Editing a minibinder against a bacterial SCP domain protein

A proline, the second of two in a row in a loop between strands, marks this site on an SCP orthologue domain-containing protein from Actinomycetes. Around it lie a run of small strand residues and many arginines. The structures are computed, and every verdict on binding comes from calculation rather than experiment.

The target sequence is: MSAGIGAPSSVLMPQRGTAAYDRSMPPRRRTDPADGRAALARWQDGADDRATRATAVRFTLEELADVAPGRSVEVRVPPDGAVQAVEGPRHTRGTPPNVVETDPQTWLALAAGELTWDEARAGGRLRASGDRADISHLLPLQAARRR

The starting binder, 72 residues long, is: GYEELYDIMEWLVEQYGDDDNIVDLMYRFFRVYMIEELGFKSEEKIEKEFRKFLKEFYKKYPLPEIEEYLRQ

This is the structural model for those sequences.
């Protein structure tokens, strides 16, 4: 048994089956805020490389989840990241009630205020499903505003 | 690369690991990544690569939803 080598991480989860994903705390941030702000600024200045895009997307998604914590809306930006956000009822298994899905460039434009929610929907670049999926009141994000 | 894709899947599991649609969500992200970053053009080949990925991912993250998908 190579206990310290190649062991599945799930076997090493803290304890028996009570701990892994049951904590009521939000997921930890995966993007260093300084790196996120720098990537977002580069994107706003016209950078289009994948690393800048992905870092900016992850940062702004995490900022959304911080500003509006909750699990009532799934905000998905494939392939770069996804978060749950907004206070409200968490949907039961089988049918998440509220999903926002869009591409990375559209998401960043919304976060930065370069595109409105209505423009993104009319253009077919954003899909919002569910009665509470309209998160336009949270956009643009404060973290993405230029000063 | 596959390392970044693995990290993305871990993030999805962290956010949505208790959602019975988690594998569908993983596939949506996997597919876009394979097409846009790795240049795949065949849906059939992408799906085969996804199953290979899930077999390895399952060793560390043995979600029931992954097991169910792989039984198909």
């Amino acid at each position: 048994m190579s206990a310290g080598i190649g062991a599945p991480s799930s076997v090493l989860m803290p304890q028996r089956g009570t701990a892994a994903y049951d904590r009521s705390m939000p997921p930890r941030r995966r993007t260093d805020p300084a790196d996120g702000r720098a990537a977002l600024a580069r994107w706003q200045d016209g950078a289009d490389d994948r690393a800048t895009r992905a870092t900016a997307v992850r940062f702004t998604l995490e900022e959304l989840a911080d500003v509006a914590p909750g699990r009532s809306v799934e905000v998905r930006v494939p392939p770069d990241g996804a978060v749950q956000a907004v206070e409200g009822p968490r949907h039961t298994r089988g049918t998440p009630p509220n999903v926002v899905e869009t591409d990375p460039q559209t998401w960043l434009a919304l976060a930065a205020g370069e595109l409105t929610w209505d423009e993104a929907r009319a253009g077919g670049r954003l899909r919002a499903s569910g009665d509470r999926a309209d998160i336009s009141h949270l956009l643009p994000l404060q973290a993405a505003r230029r000063r | 690369g596959y390392e970044e894709l693995y990290d993305i899947m871990e993030w999805l599991v962290e956010q949505y690991g208790d959602d019975d649609n988690i594998v569908d969500l993983m596939y949506r992200f996997f597919r876009v990544y394979m097409i846009e970053e790795l240049g795949f053009k065949s849906e059939e080949k992408i799906e085969k690569e996804f199953r290979k990925f899930l077999k390895e991912f399952y060793k560390k993250y043995p979600l029931p939803e992954i097991e169910e998908y792989l039984r198909q």

That proline is the target's P79, and the binder's second helix covers it with F29, V32 and Y33. The first helix lies along the target's G81, V83 and Q84. Each step edits the template, meaning the best design so far, and is compared with it. Edits always refer to binder positions.

Step 1 is D19I, in the loop after the binder's first helix, where the aspartate sits near the like charge of target E74. The predicted effect is negative. The isoleucine only grazes the target's E74 and Q84, so removing the apparent repulsion seems to buy little.

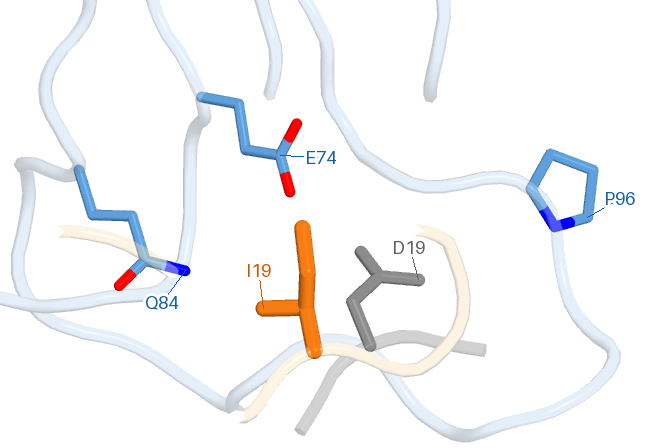
D19I beside target E74, Q84 and P96, with the old side chain gray, the new one orange and the target's residues blue. These views use one predicted model apiece and draw its polar contacts as dashes; the text goes by what most predictions agree on, which may be fewer bonds.

Step 2, E4Y, replaces a first-helix glutamate that forms a salt bridge with target R50. The prediction is essentially unchanged, and the template stays. The tyrosine rests against target R50 and A54 and hydrogen bonds to D80, while the binder repositions and its D7 pairs with target R29 and R58. These gains may simply offset the lost bridge.

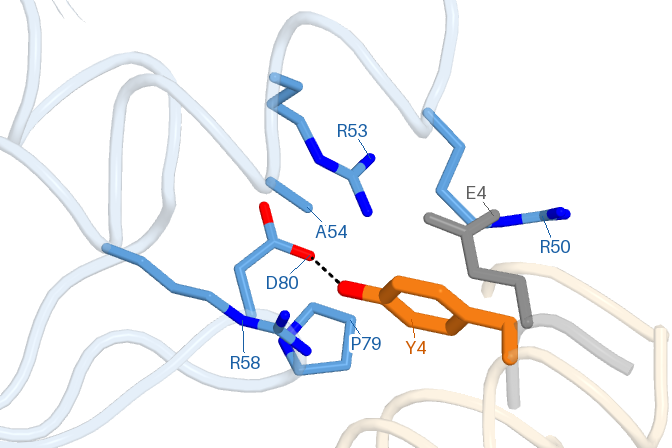
E4Y with target R50, R53, A54, R58, P79 and D80.

Step 3, Y61F, takes the hydroxyl off a loop tyrosine that brushes target Y21. It comes out behind in the prediction. The phenylalanine finds no lasting partner and the binder settles differently, though so faint an original contact hardly explains the loss.

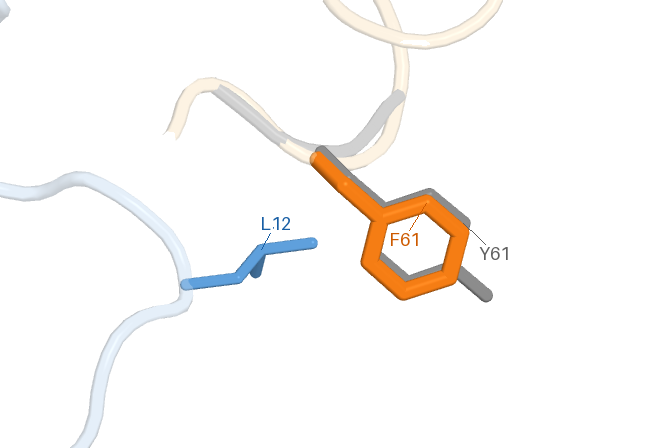
Y61F near target L12, with the old binder overlaid on the new pose.

Step 4 combines D20E/V32I/E37W. The binder's D20 hydrogen bonds to the backbone of target G94, V32 lies on the two prolines, and E37 is salt-bridged to target R50. The set is predicted to destabilize the complex. E20 now pairs with target R93, I32 keeps both prolines, and W37 leans on R50 without a charge to match it. Losing the backbone bond or the original bridge could be responsible.

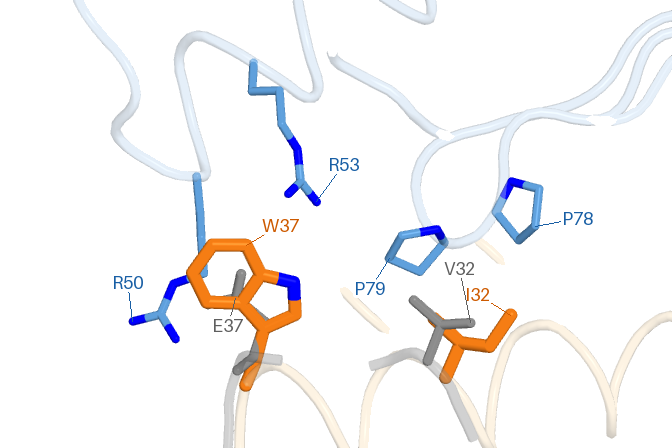
E37W and V32I with target R50, R53, P78 and P79.

Step 5 is L25Y, in the second helix, where the leucine lies against target R76. By the model, this design is far less likely to bind. The tyrosine hydrogen bonds to target E74 but gives up the packing against R76, and new contacts from the first helix do not compensate. The larger ring probably fits this spot poorly.

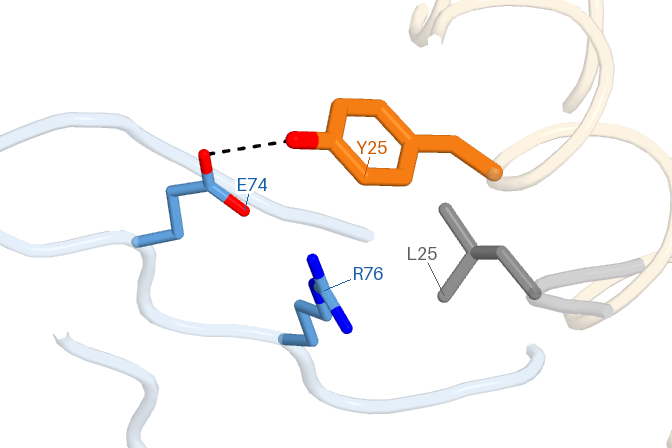
L25Y with target E74 and R76.

Step 6 brings D19P/R28Y/V32E. The binder's D19 is near target E74, V32 covers the prolines, and its R28 pairs with target E101 while sitting close to the positive R76 and R127. The predicted effect is negative. In a shifted arrangement, Y28 meets target P78 and hydrogen bonds to E101, P19 skims R23, and E32 retains only a trace of contact with P78. A carboxylate facing nonpolar proline rings is a plausible culprit, but it is not tested alone.

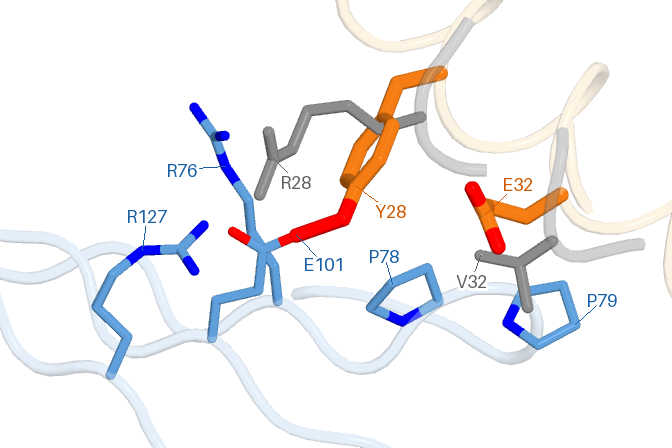
R28Y and V32E with target R76, P78, P79, E101 and R127.

In step 7, E4M/D7Y/D19G changes the glutamate bridged to target R50, a first-helix aspartate with no regular partner, and the aspartate near target E74. The design falls behind in the prediction. The binder moves, Y7 lies against target R58, M4 only just reaches it, and G19 holds no stable contact. Stripping three acids from a binder facing so many arginines may be costly.

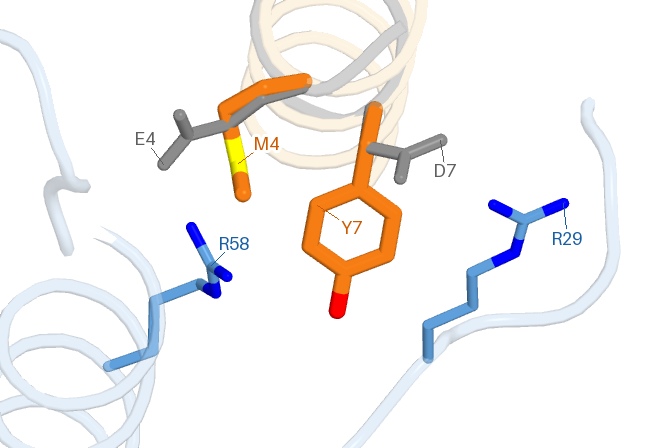
D7Y and E4M with target R29 and R58, the old binder overlaid on the new pose.

Step 8, D18W, replaces a loop aspartate salt-bridged to target R90. The predicted effect is neutral, so the edit is not kept. The tryptophan makes glancing contact with target R23, the binder reorients, and its E37 loses the bridge to target R50. The contacts do not explain why these losses are tolerated.

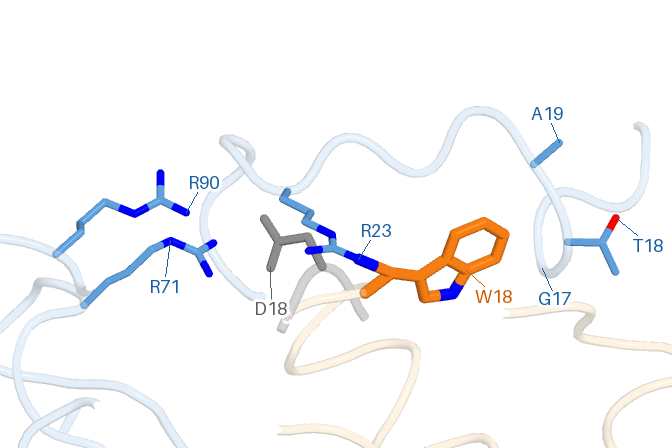
D18W with target G17, T18, A19, R23, R71 and R90.

Step 9 is I8L, at a first-helix position in light contact with target R50, R58 and P79. The swap is predicted to destabilize the complex. Leucine sits more firmly against P79, which looks favorable, so the cause is unclear; the different branching may suit the space less well.

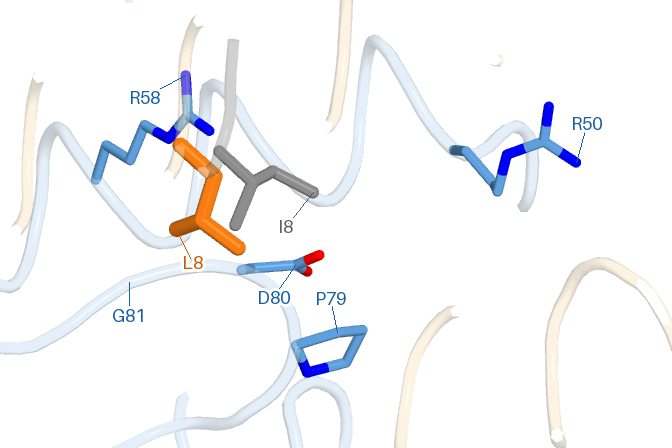
I8L with target R50, R58, P79, D80 and G81.

Step 10 is Y16A/E36I/E37L. The binder's Y16 lies across target V83 and Q84, E36 grazes P79, and E37 bridges to R50. The model makes this design less likely to bind. With the binder displaced, A16 scarcely reaches Q84, I36 has no consistent partner, and L37 touches R50 without pairing with its charge. Both the reduced strand coverage and the missing bridge could contribute.

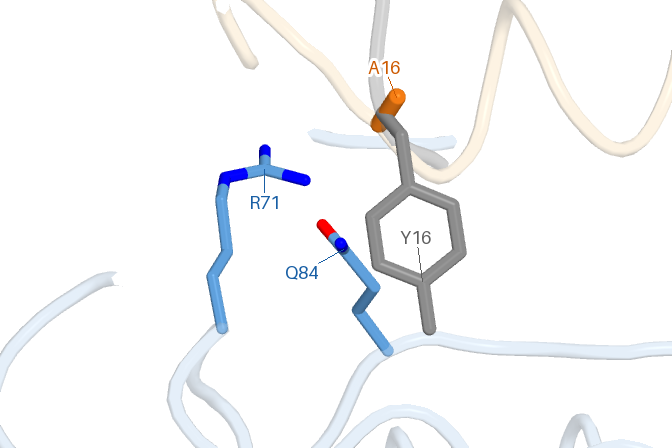
Y16A with target R71 and Q84, the old binder overlaid on the new pose.

Step 11, K60E, reverses the charge of a third-helix lysine that has no persistent target contact. It comes out level in the prediction, and the template stands. The glutamate rests against target R16, and the binder's W11 and E14 pick up target E62 and the R29 backbone, apparently to little effect.

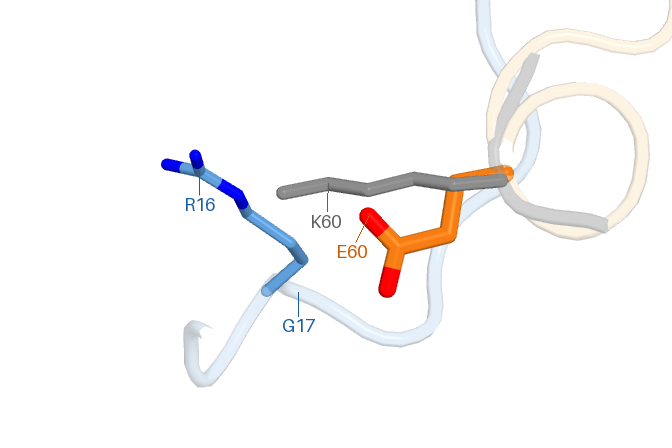
K60E with target R16 and G17, the old binder overlaid on the new pose.

Step 12 takes D20E by itself, lengthening the aspartate that bonds to the backbone of target G94. The predicted effect is negative. The binder shifts and the glutamate merely brushes target R93. The G94 bond disappears here as in step 4, suggesting that the shorter side chain has the better reach for this loop.

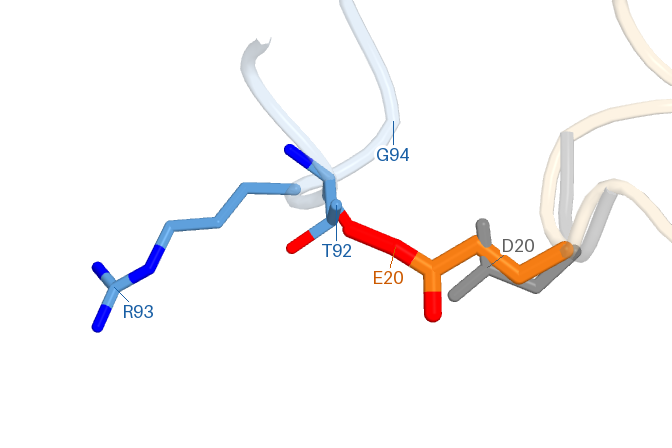
D20E with target T92, R93 and G94, the old binder overlaid on the new pose.

Step 13 is Y16M, at the first-helix tyrosine lying over target V83 and Q84. It is predicted to stabilize the complex greatly, and becomes the template. Methionine keeps both partners and extends to target E74 and A82, while the binder's D7 gains a salt bridge to target R58. A flexible, unbranched side chain can probably settle against the strands where a rigid ring cannot, with a reach that alanine lacks.

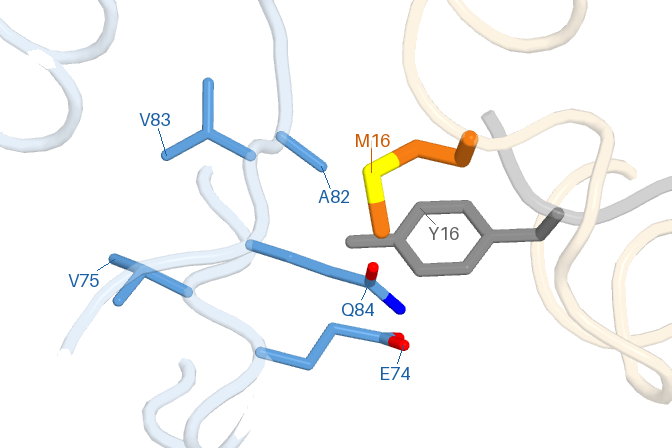
Y16M with target E74, V75, A82, V83 and Q84.

Step 14 applies L25Y to the template carrying M16, again replacing the leucine against target R76. It comes out behind in the prediction. This time the tyrosine keeps contact with R76 and hydrogen bonds to both it and E74, but the binder moves. Despite some new contacts, its M16 loses target V83, V13 loses Y21, and D7 loses R58. The ring seems to be accommodated at the expense of the fit elsewhere.

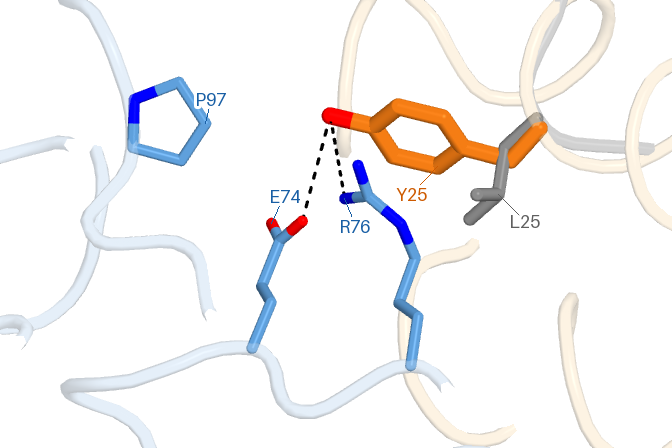
L25Y with target E74, R76 and P97, the old binder overlaid on the new pose.

Step 15, W11F, shrinks a first-helix ring that in this template contacts target R58, G81 and A82. By the model, the design is more likely to bind, and it takes over as the template. Phenylalanine sits among target R30, R58, E62 and G81. The binder's L12 now reaches target A82, and its E10 and E14 gain a salt bridge and packing, respectively, with R30, although the D7 bridge goes. The smaller ring may let the helix seat more closely.

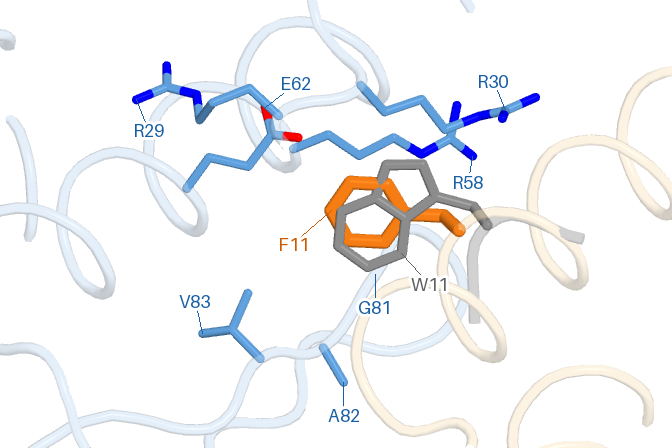
W11F with target R29, R30, R58, E62, G81, A82 and V83.

Step 16 adds D19I/R28Y/Y61L. The binder's D19 is still near target E74, its R28 pairs with target E101 beside R76 and R127, and Y61 now lies against target Y21. The predicted effect is positive, and all three edits are kept. I19 again only grazes E74 and Q84, L61 holds on to Y21, and Y28 packs against P78 and hydrogen bonds to E101. As the binder adjusts, its E4 pairs with target R58 but nears D80, and E14 loses its bridge to R30. Keeping E101 engaged without crowding positive charges is an attractive explanation, but no edit can take the credit: D19I alone and R28Y in other company both fell behind on the starting template.

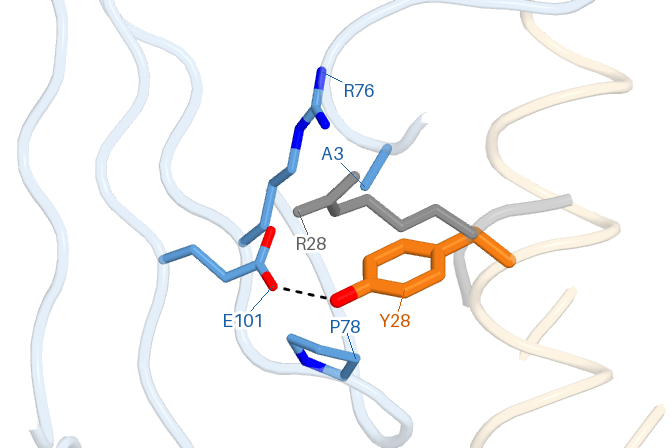
R28Y with target A3, R76, P78 and E101.

The best design overall is this one, carrying W11F/Y16M/D19I/R28Y/Y61L. It comes out far ahead of the start in the prediction, and its interface is modelled with confidence.

Its sequence is: GYEELYDIMEFLVEQMGDIDNIVDLMYYFFRVYMIEELGFKSEEKIEKEFRKFLKEFYKKLPLPEIEEYLRQ

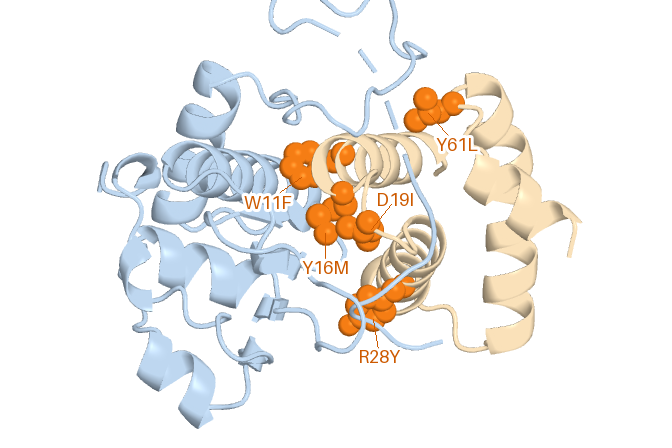
The whole final complex, with the target pale blue, the binder pale orange, and side chains that differ from the start as orange spheres.

The predictions favor a closely fitted, largely nonpolar center. Over the target's G81 to Q84, the clearest preferences are flexible methionine at binder position 16 and phenylalanine rather than tryptophan at 11. The target's P78 and P79 are covered by the binder's I8, F29, V32 and Y33, and leucine does better than tyrosine at 25, against target R76. Tyrosine at 28 suits target P78 and E101, though its benefit is seen only in combination.

Around that center, the modelled complex answers the target's arginines with acids: binder E4 with R58, E10 with R30, D18 with R71 and R90, E37 with R53, and E65 with R23. Some are negotiable, since aromatics at 4 and 18 make little predicted difference. The predictions argue against lengthening D20 or swapping I8 for leucine and, less firmly, against a charge at 32, alanine at 16 or removing the acid at 37. They also give little reason to chase an extra hydrogen bond with a side chain that disturbs the surrounding fit.